The target was the biofilm growth-associated repressor: MNTYSDQDFESMAQALSALSHDNRLRIVHWLAKPEQHFPPQVDGDLVSDGVCVGFITEKIGLKQPTVTNHMKVLQEAGLVKSKRIKNWVFYKLQEDRLRHLLESVHVLTGSKHST

The starting antibody Fv, numbered sequentially along each chain, was: VH: EVQLVESGGGLVQPGGSLRLSCAASGFTFSDFAMNWVRQAPGKGLEWVGEIGSKMKKYTTHYAESVKGRFTISRDDSKNSLYLQMNSLKTEDTAVYYCARLGLGIFQDDNPEERMAPWGQGTTVTVSS VL: DIVMTQTPLSLSVTPGQPASISCKSSQSLVNSFGVTDLNWVLQKPGQSPQRLIYEVSKRDSGVPDRFSGSGSGTDFTLKISRVEAEDVGVYYCMQAKNGYTFGQGTKLEIK

Predicted complex (target, then binder):
């Protein structure tokens, strides 16, 4: 049986806080299926490398500093990771981490246990 | 390239105080939790405490053996980590290391995130 | 507090032979992201510690592939397939799930 540490509660709280914004939920939604939401990129593969910050900025329609702050919030919460290729930053959803985190939050009530 | 350099060690009497410093370079210091680890002569490694990054609101955690006596702080503008040691005991005699122990959130996409640097250590001797 | 127990505490190995070090935690080291926070750290004679393996089995950059980590939950193993003279030192497992705790250390020597 897994015992949740103070660090686990801190991480769960940070991740839930990161998801508590409609624009960050839109970004997560798009990064989960990047080929459905973004055109092909020149310098990075949408799936293996992630989505260029410029494409995210264009799609969401906010100023780039605002988008960069949203991406930083998601990244610091462990929900996305970034990669630099040349002069550009690419973001990829950490889908397995998000799934495990949401399962951990759900299990706090004792309502879902799997073998 | 990446360096952690401890200083401030020395000889101190029981009940005394000492302040250790750790100068960091070669990485974005404010992005990482920082740790103090000590090693008594001829003994194993013992974690002393951690201070979180700016993102984690600089939350501190301490080993039970030092709670209430030691205080960890940092100054991100100076890339510096500190350990204030009060009410020192002979069992606090050790080499004190500054280190990054935790895994960074960004470890797969930035070489900086994959690093786990340790300093060379600074020696604290607590004796009469 | 999570207790980390290593066995053996001392190991003497003929060069070229395998070595195995066991580490057991008092609690599961699986965190809320599904990641197992178990690391292996080596302190060579006269040197500062250095991480060899993180997340149970992932080798740090520059660590030879003769080092491998395995395990799950509470039971972990570090293996060296063929011990070389440069491998001497003290090996520690370290949990990072709740604070940090080192095992007692395993001193590896060449016979």
């Amino acid at each position: 049986m897994n015992t949740y540490s103070d660090q686990d509660f801190e991480s769960m709280a940070q991740a839930l806080s990161a998801l508590s914004h409609d624009n960050r939920l839109r970004i997560v939604h798009w990064l989960a299926k990047p080929e459905q939401h973004f055109p092909p990129q020149v310098d990075g593969d949408l799936v293996s490398d992630g989505v260029c910050v410029g494409f995210i900025t264009e799609k969401i329609g906010l100023k780039q500093p605002t988008v960069t702050n949203h991406m930083k919030v998601l990244q610091e919460a462990g929900l996305v990771k970034s990669k630099r290729i040349k002069n550009w930053v690419f973001y990829k959803l950490q889908e397995d981490r998000l799934r495990h985190l949401l399962e951990s939050v759900h299990v706090l009530t004792g309502s879902k246990h799997s073998t | 390239e990446v360096q952690l350099v401890e200083s401030g060690g020395g000889l101190v009497q029981p009940g005394g105080s000492l302040r250790l410093s750790c100068a960091a370079s070669g990485f974005t210091f404010s992005d990482f939790a920082m740790n103090w680890v000590r090693q008594a002569p001829g003994k194993g490694l013992e974690w002393v405490g951690e201070i979180g990054s700016k993102m984690k609101k600089y939350t501190t955690h301490y080993a039970e053996s030092v709670k209430g006596r030691f205080t960890i702080s940092r100054d991100d503008s100076k890339n510096s980590l500190y350990l204030q040691m009060n009410s020192l005991k002979t069992e606090d005699t050790a080499v004190y290391y500054c280190a990054r122990l935790g895994l960074g959130i960004f470890q797969d996409d930035n070489p900086e995130e994959r690093m786990a640097p340790w300093g060379q250590g600074t020696t604290v001797t607590v004796s009469s | 507090d999570i207790v980390m127990t290593q066995t053996p505490l001392s190991l003497s190995v003929t060069p070229g032979q395998p070595a195995s070090i066991s580490c057991k935690s008092s609690q599961s080291l699986v965190n809320s992201f599904g990641v197992t926070d178990l690391n292996w750290v080596l302190q060579k004679p006269g040197q500062s510690p250095q991480r060899l393996i993180y997340e149970v089995s992932k080798r740090d950059s520059g660590v030879p592939d003769r080092f491998s980590g395995s395990g799950s939950g509470t039971d972990f193993t570090l293996k060296i397939s063929r011990v070389e003279a440069e491998d001497v030192g003290v090996y520690y497992c370290m949990q990072a799930k709740n604070g940090y705790t080192f095992g007692q250390g395993t001193k590896l020597e060449i016979k």

All structures and outcomes here were predicted computationally, and none was tested by experiment.

Round one made heavy-chain I105→N / light-chain S32→V, and predicted affinity increased sharply. In CDR-H3, isoleucine had rested against target E76; asparagine hydrogen-bonded to that residue's backbone and lay against target A77 and G78. In CDR-L1, valine gave up serine's backbone hydrogen bond to target D8 but added packing with target Y4 and S104. Either mutation could have driven the gain, and the pair became the parent, the design on which the next mutations were made.

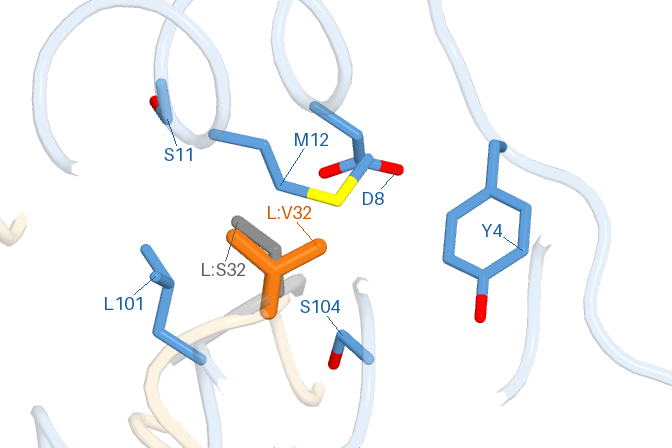
Light-chain S32→V is shown near target Y4, D8, M12 and S104, with the old side chain gray, the new one orange and target residues blue. These views use one predicted model apiece and draw its polar contacts as dashes; the text counts only contacts that most of the models share.

With heavy-chain Q107→E / light-chain V32→I in round two, predicted affinity increased again. The CDR-H3 glutamate left target Q75 and lay against target K81 and K83, plausible neighbours for a negative charge. The isoleucine exchanged target Y4 for S11. Both mutations were carried forward.

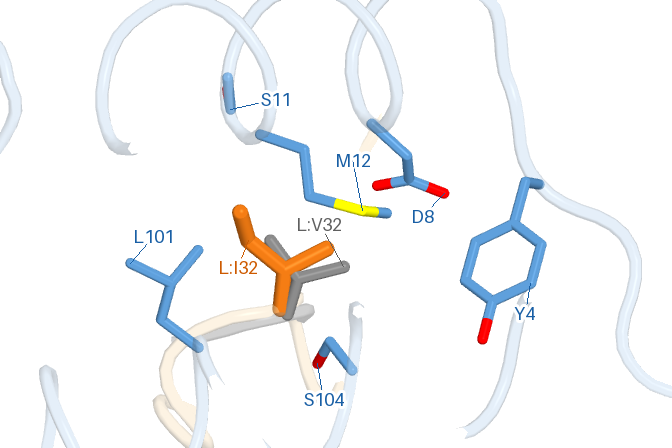
Light-chain V32→I is shown among target Y4, D8, S11 and M12.

Round three tried heavy-chain F106→Y / light-chain G34→Y, which decreased predicted affinity. The CDR-L1 tyrosine leaned on target H100 and E103, where glycine had only grazed H100. The CDR-H3 ring made little contact either way, but neighbouring heavy-chain N105 lost hydrogen bonds to target Q75, S82 and R97, perhaps outweighing the new packing. The parent stayed.

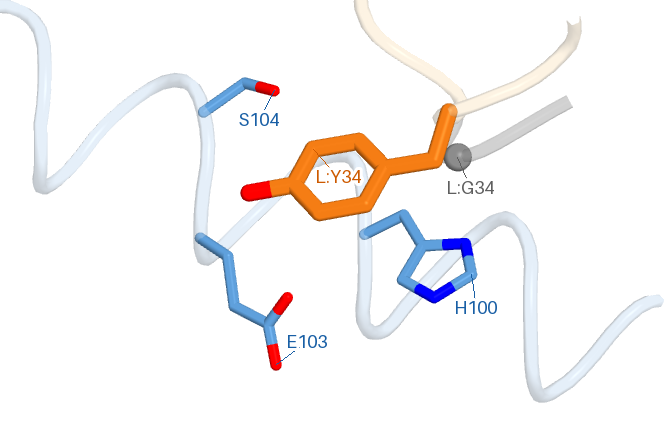
Light-chain G34→Y is shown beside target H100, E103 and S104.

Round four, light-chain I32→V, left predicted affinity essentially unchanged. Valine traded target S11 for Y4 and L101 while keeping the same backbone hydrogen bonds. Either branched hydrophobic residue seemed to suit this helical surface, which pointed to the glutamate as the source of round two's gain. The parent kept isoleucine.

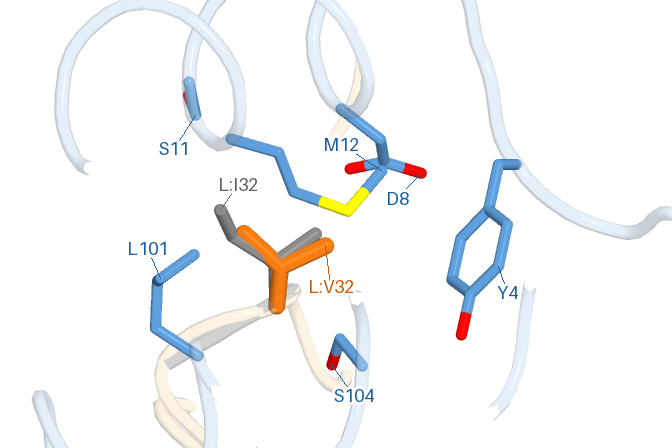
Light-chain I32→V is shown with target Y4, S11, M12 and L101.

In round five, heavy-chain N105→I / N110→D brought a large decrease in predicted affinity. Isoleucine, whose side chain cannot hydrogen-bond, settled against target A77 and G78, and the bonds to target Q75 and S82 disappeared. Further along CDR-H3, aspartate lost even the faint contact that asparagine had made with the target's S82–R84 strand. The binder also shifted on the target, and both mutations were dropped.

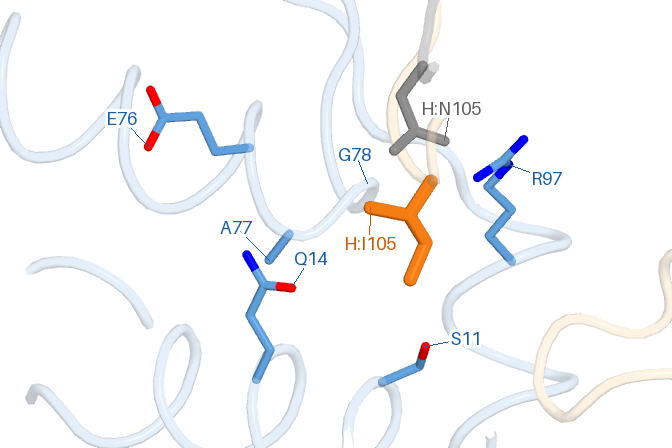
Heavy-chain N105→I is shown near target A77, G78 and R97, with the old binder laid onto the new pose.

Round six made heavy-chain E107→Q alone, and predicted affinity decreased. Glutamine stayed against target K81 but lost target K83 and the backbone pairing with target S82. Because the two side chains are so similar in size, the negative charge was probably what suited this lysine-bearing strand. Glutamate remained.

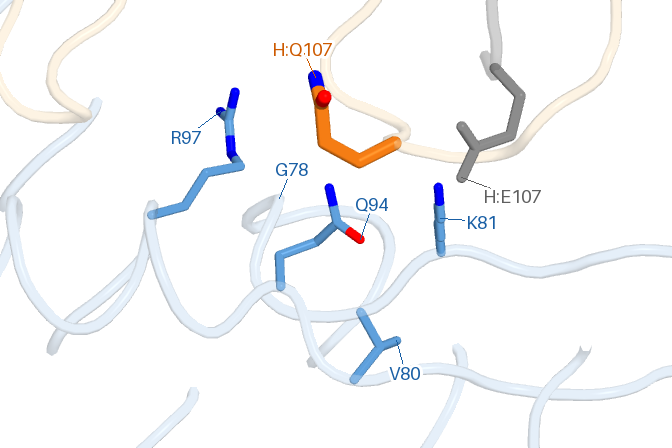
Heavy-chain E107→Q is shown near target K81, Q94 and R97, with the old binder superimposed on the new pose.

Heavy-chain D108→T, in round seven, increased predicted affinity. This CDR-H3 aspartate had only brushed target K81, and threonine was similarly loose against target Q75, K81 and S82, so its own contacts explained little. Nearby, however, heavy-chain N105 exchanged its hydrogen bonds with target Q75 and S82 for bonds to S11 and R97, and heavy-chain F106 settled onto target Q75. Threonine may have acted by reshaping the loop, and it joined the parent.

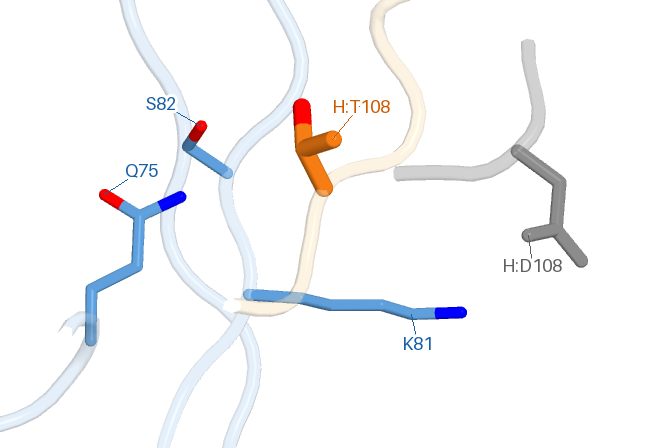
Heavy-chain D108→T is shown beside target Q75, K81 and S82, with the old binder laid onto the new pose.

Round eight introduced light-chain G99→H in CDR-L3, and predicted affinity held about steady. Both residues bonded to target Q7 through their backbone, so the added ring apparently contributed little. It was not kept.

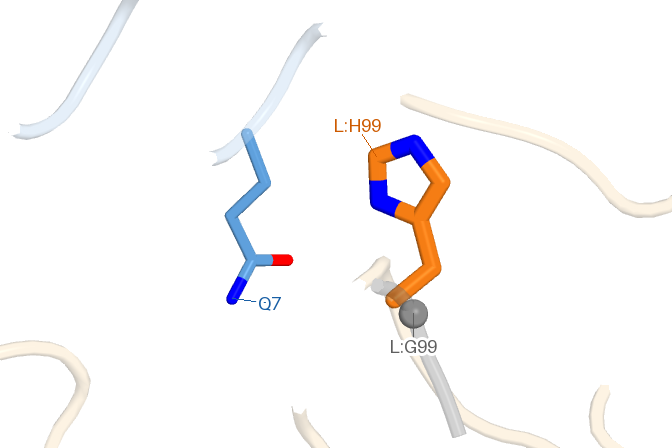
Light-chain G99→H is shown next to target Q7.

After heavy-chain N110→D in round nine, predicted affinity decreased. In this parent, asparagine hydrogen-bonded to target S82 and the backbone of R84, and lay against K83. Aspartate replaced all that with a salt bridge to target R84, while heavy-chain E112 lost its own bridge to that arginine. The mutation seemed merely to relocate a salt bridge at the cost of an amide's hydrogen bonds, and the parent stood.

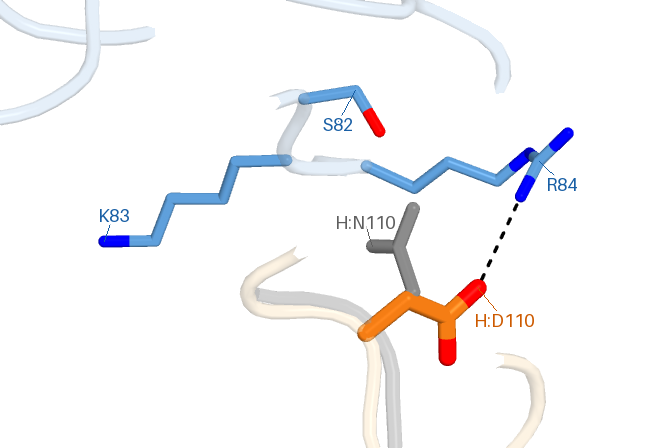
Heavy-chain N110→D is shown along target S82, K83 and R84.

Round ten combined heavy-chain S53→R / N105→Q, and predicted affinity decreased steeply. In CDR-H2, arginine formed a salt bridge with target E76, which serine had hardly reached. Glutamine kept the hydrogen bond to target S11 but lost the backbone bond to target R97. Its extra length may have displaced the loop, though a cost from the bulky arginine could not be excluded. Neither was retained.

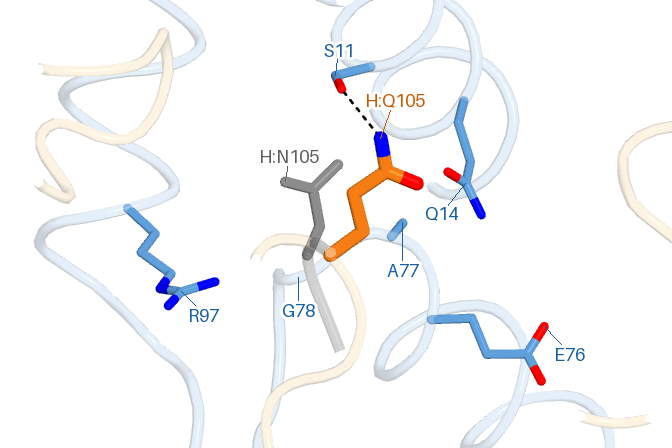
Heavy-chain N105→Q is shown among target S11, E76 and R97.

Heavy-chain N105→S / N110→W, in round eleven, also greatly decreased predicted affinity. Serine bonded to the backbone of target E76 instead of linking target S11 and R97. Tryptophan lay against target R84 without asparagine's hydrogen bonds to the strand, and heavy-chain D109 lost its salt bridge to target K81. Two polar anchors appeared to have been disturbed together, and the pair was discarded.

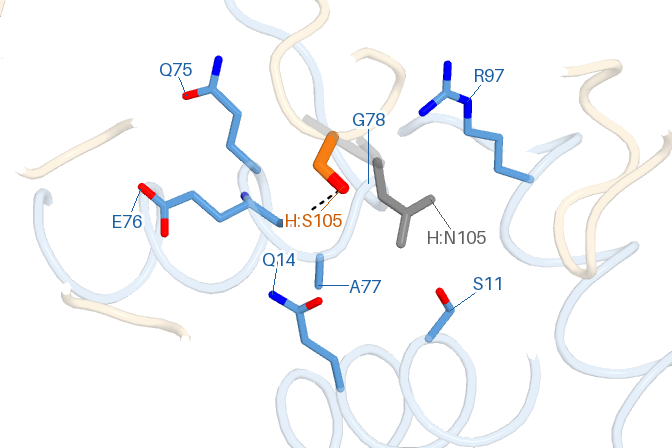
Heavy-chain N105→S is shown with target S11, E76 and R97.

Round twelve tested heavy-chain N105→D / F106→K, and the decrease in predicted affinity was again large. Aspartate lost the bonds to target S11 and R97 and only skimmed target E76, a like charge. Lysine kept phenylalanine's contact with target Q75 but not with E76. Either new charge might have been poorly accommodated, and the parent was unchanged.

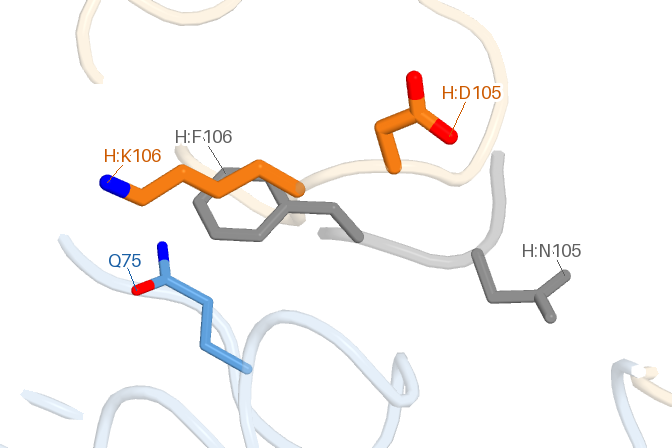
Heavy-chain N105→D / F106→K is shown near target Q75, with the old binder superimposed on the new pose.

In round thirteen came heavy-chain T108→N, and predicted affinity decreased sharply. Asparagine made firmer contact with target S82 than threonine had, yet heavy-chain N105 lost its bond to target S11 and heavy-chain E112 its bridge to target R84. As with aspartate, the effect seemed to travel through the loop, whose shape may depend on threonine's branching close to the backbone. Threonine stayed.

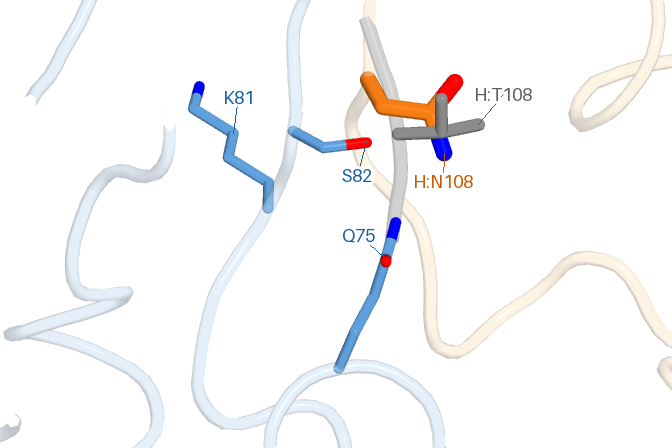
Heavy-chain T108→N is shown beside target Q75, K81 and S82.

Round fourteen paired heavy-chain N105→Y / light-chain I32→V, and predicted affinity decreased. Tyrosine preserved the bonds to target S11 and R97 and added one to Q7, while valine swapped target S11 for L101. Valine had been neutral in an earlier parent, making tyrosine the likelier cause, although the contacts did not reveal why. Neither went forward.

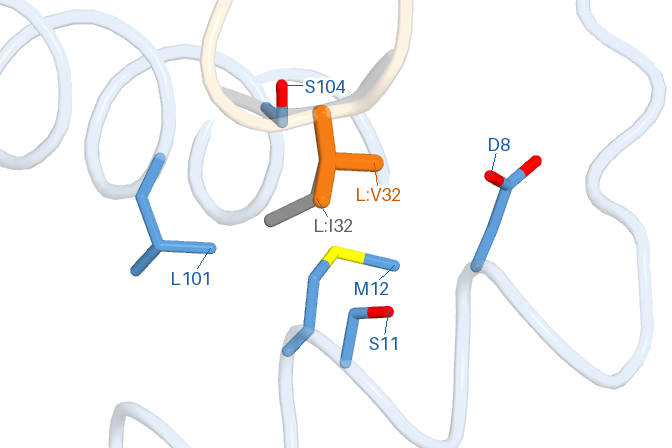
Light-chain I32→V is shown among target D8, S11, M12, L101 and S104.

With heavy-chain D109→W in round fifteen, predicted affinity decreased. This CDR-H3 tryptophan kept the packing against target K81 and K83 and extended it to D49 and K92, but gave up the salt bridge to K81. Heavy-chain N110 and E112 also lost their bonds to target S82 and R84, respectively. Broader packing apparently could not repay those polar losses, so aspartate remained.

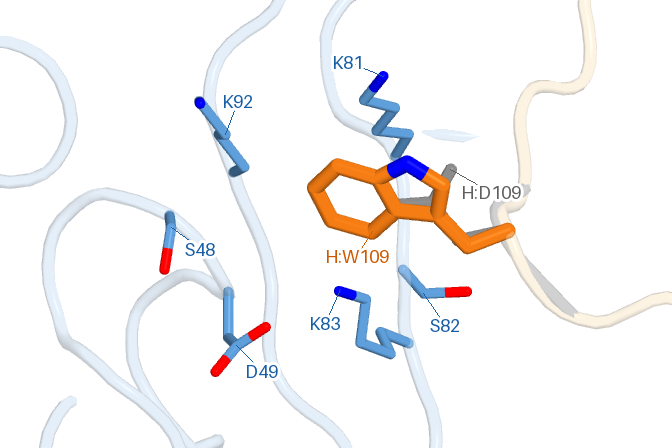
Heavy-chain D109→W is shown with target D49, K81, K83 and K92.

Round sixteen, heavy-chain N110→D / E112→S, decreased predicted affinity as well. Aspartate only grazed target S82 and R84, where asparagine had made hydrogen bonds, and serine lost the salt bridge to target R84 without finding another partner. New bonds from heavy-chain E107 and T108 to target S82 seemingly did not compensate, and the parent stood.

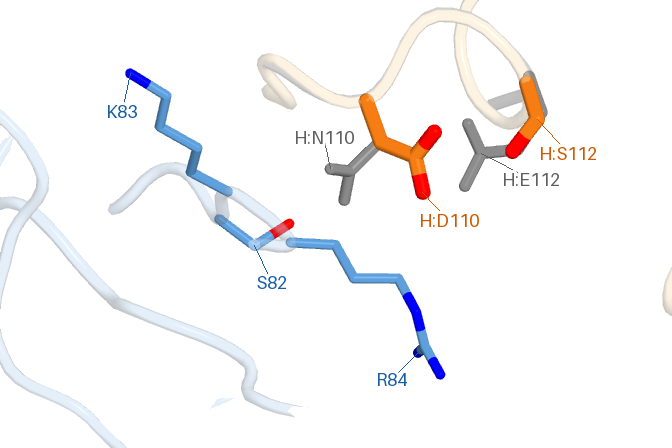
Heavy-chain N110→D / E112→S is shown along target S82, K83 and R84.

The highest-ranked variant was therefore that of round seven, with heavy-chain I105→N / Q107→E / D108→T / light-chain S32→I and a predicted affinity far above the start. Its sequence was: VH: EVQLVESGGGLVQPGGSLRLSCAASGFTFSDFAMNWVRQAPGKGLEWVGEIGSKMKKYTTHYAESVKGRFTISRDDSKNSLYLQMNSLKTEDTAVYYCARLGLGNFETDNPEERMAPWGQGTTVTVSS VL: DIVMTQTPLSLSVTPGQPASISCKSSQSLVNIFGVTDLNWVLQKPGQSPQRLIYEVSKRDSGVPDRFSGSGSGTDFTLKISRVEAEDVGVYYCMQAKNGYTFGQGTKLEIK

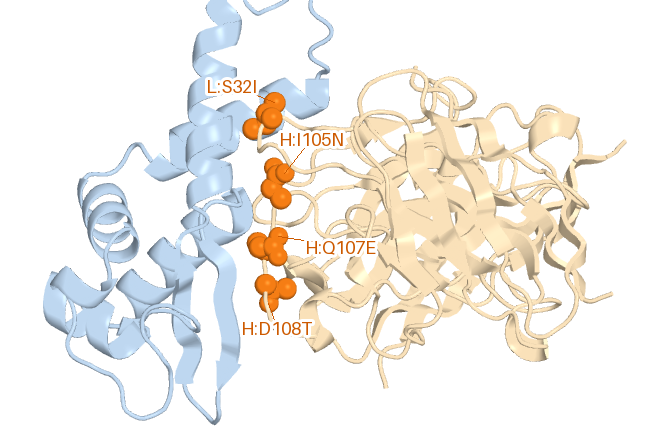
The whole final complex is shown with the target pale blue, the binder pale orange and the side chains that differ from the start as orange spheres.

Against this target, the predictions favored a largely polar CDR-H3. Heavy-chain position 105 did best as asparagine, linking target S11 and R97, although its alternatives were always tested alongside a second mutation. The target's basic K81–R84 strand and nearby R97 were best met by acidic heavy-chain residues at 107, 109 and 112, with a neutral amide at 110 and threonine at 108, probably for loop shape. Heavy-chain F106 and M55 supplied hydrophobic contact around target E76.

On the light chain, the predictions favored isoleucine or valine at 32 near target M12, accompanied by light-chain F33 against target L101 and CDR-L3 backbone bonds to target Q7. They argued against removing the charge at heavy-chain 107, adding a negative one at 110, placing aspartate or asparagine at 108, or gaining bulky aromatic contact at the expense of the loop's hydrogen bonds and salt bridges.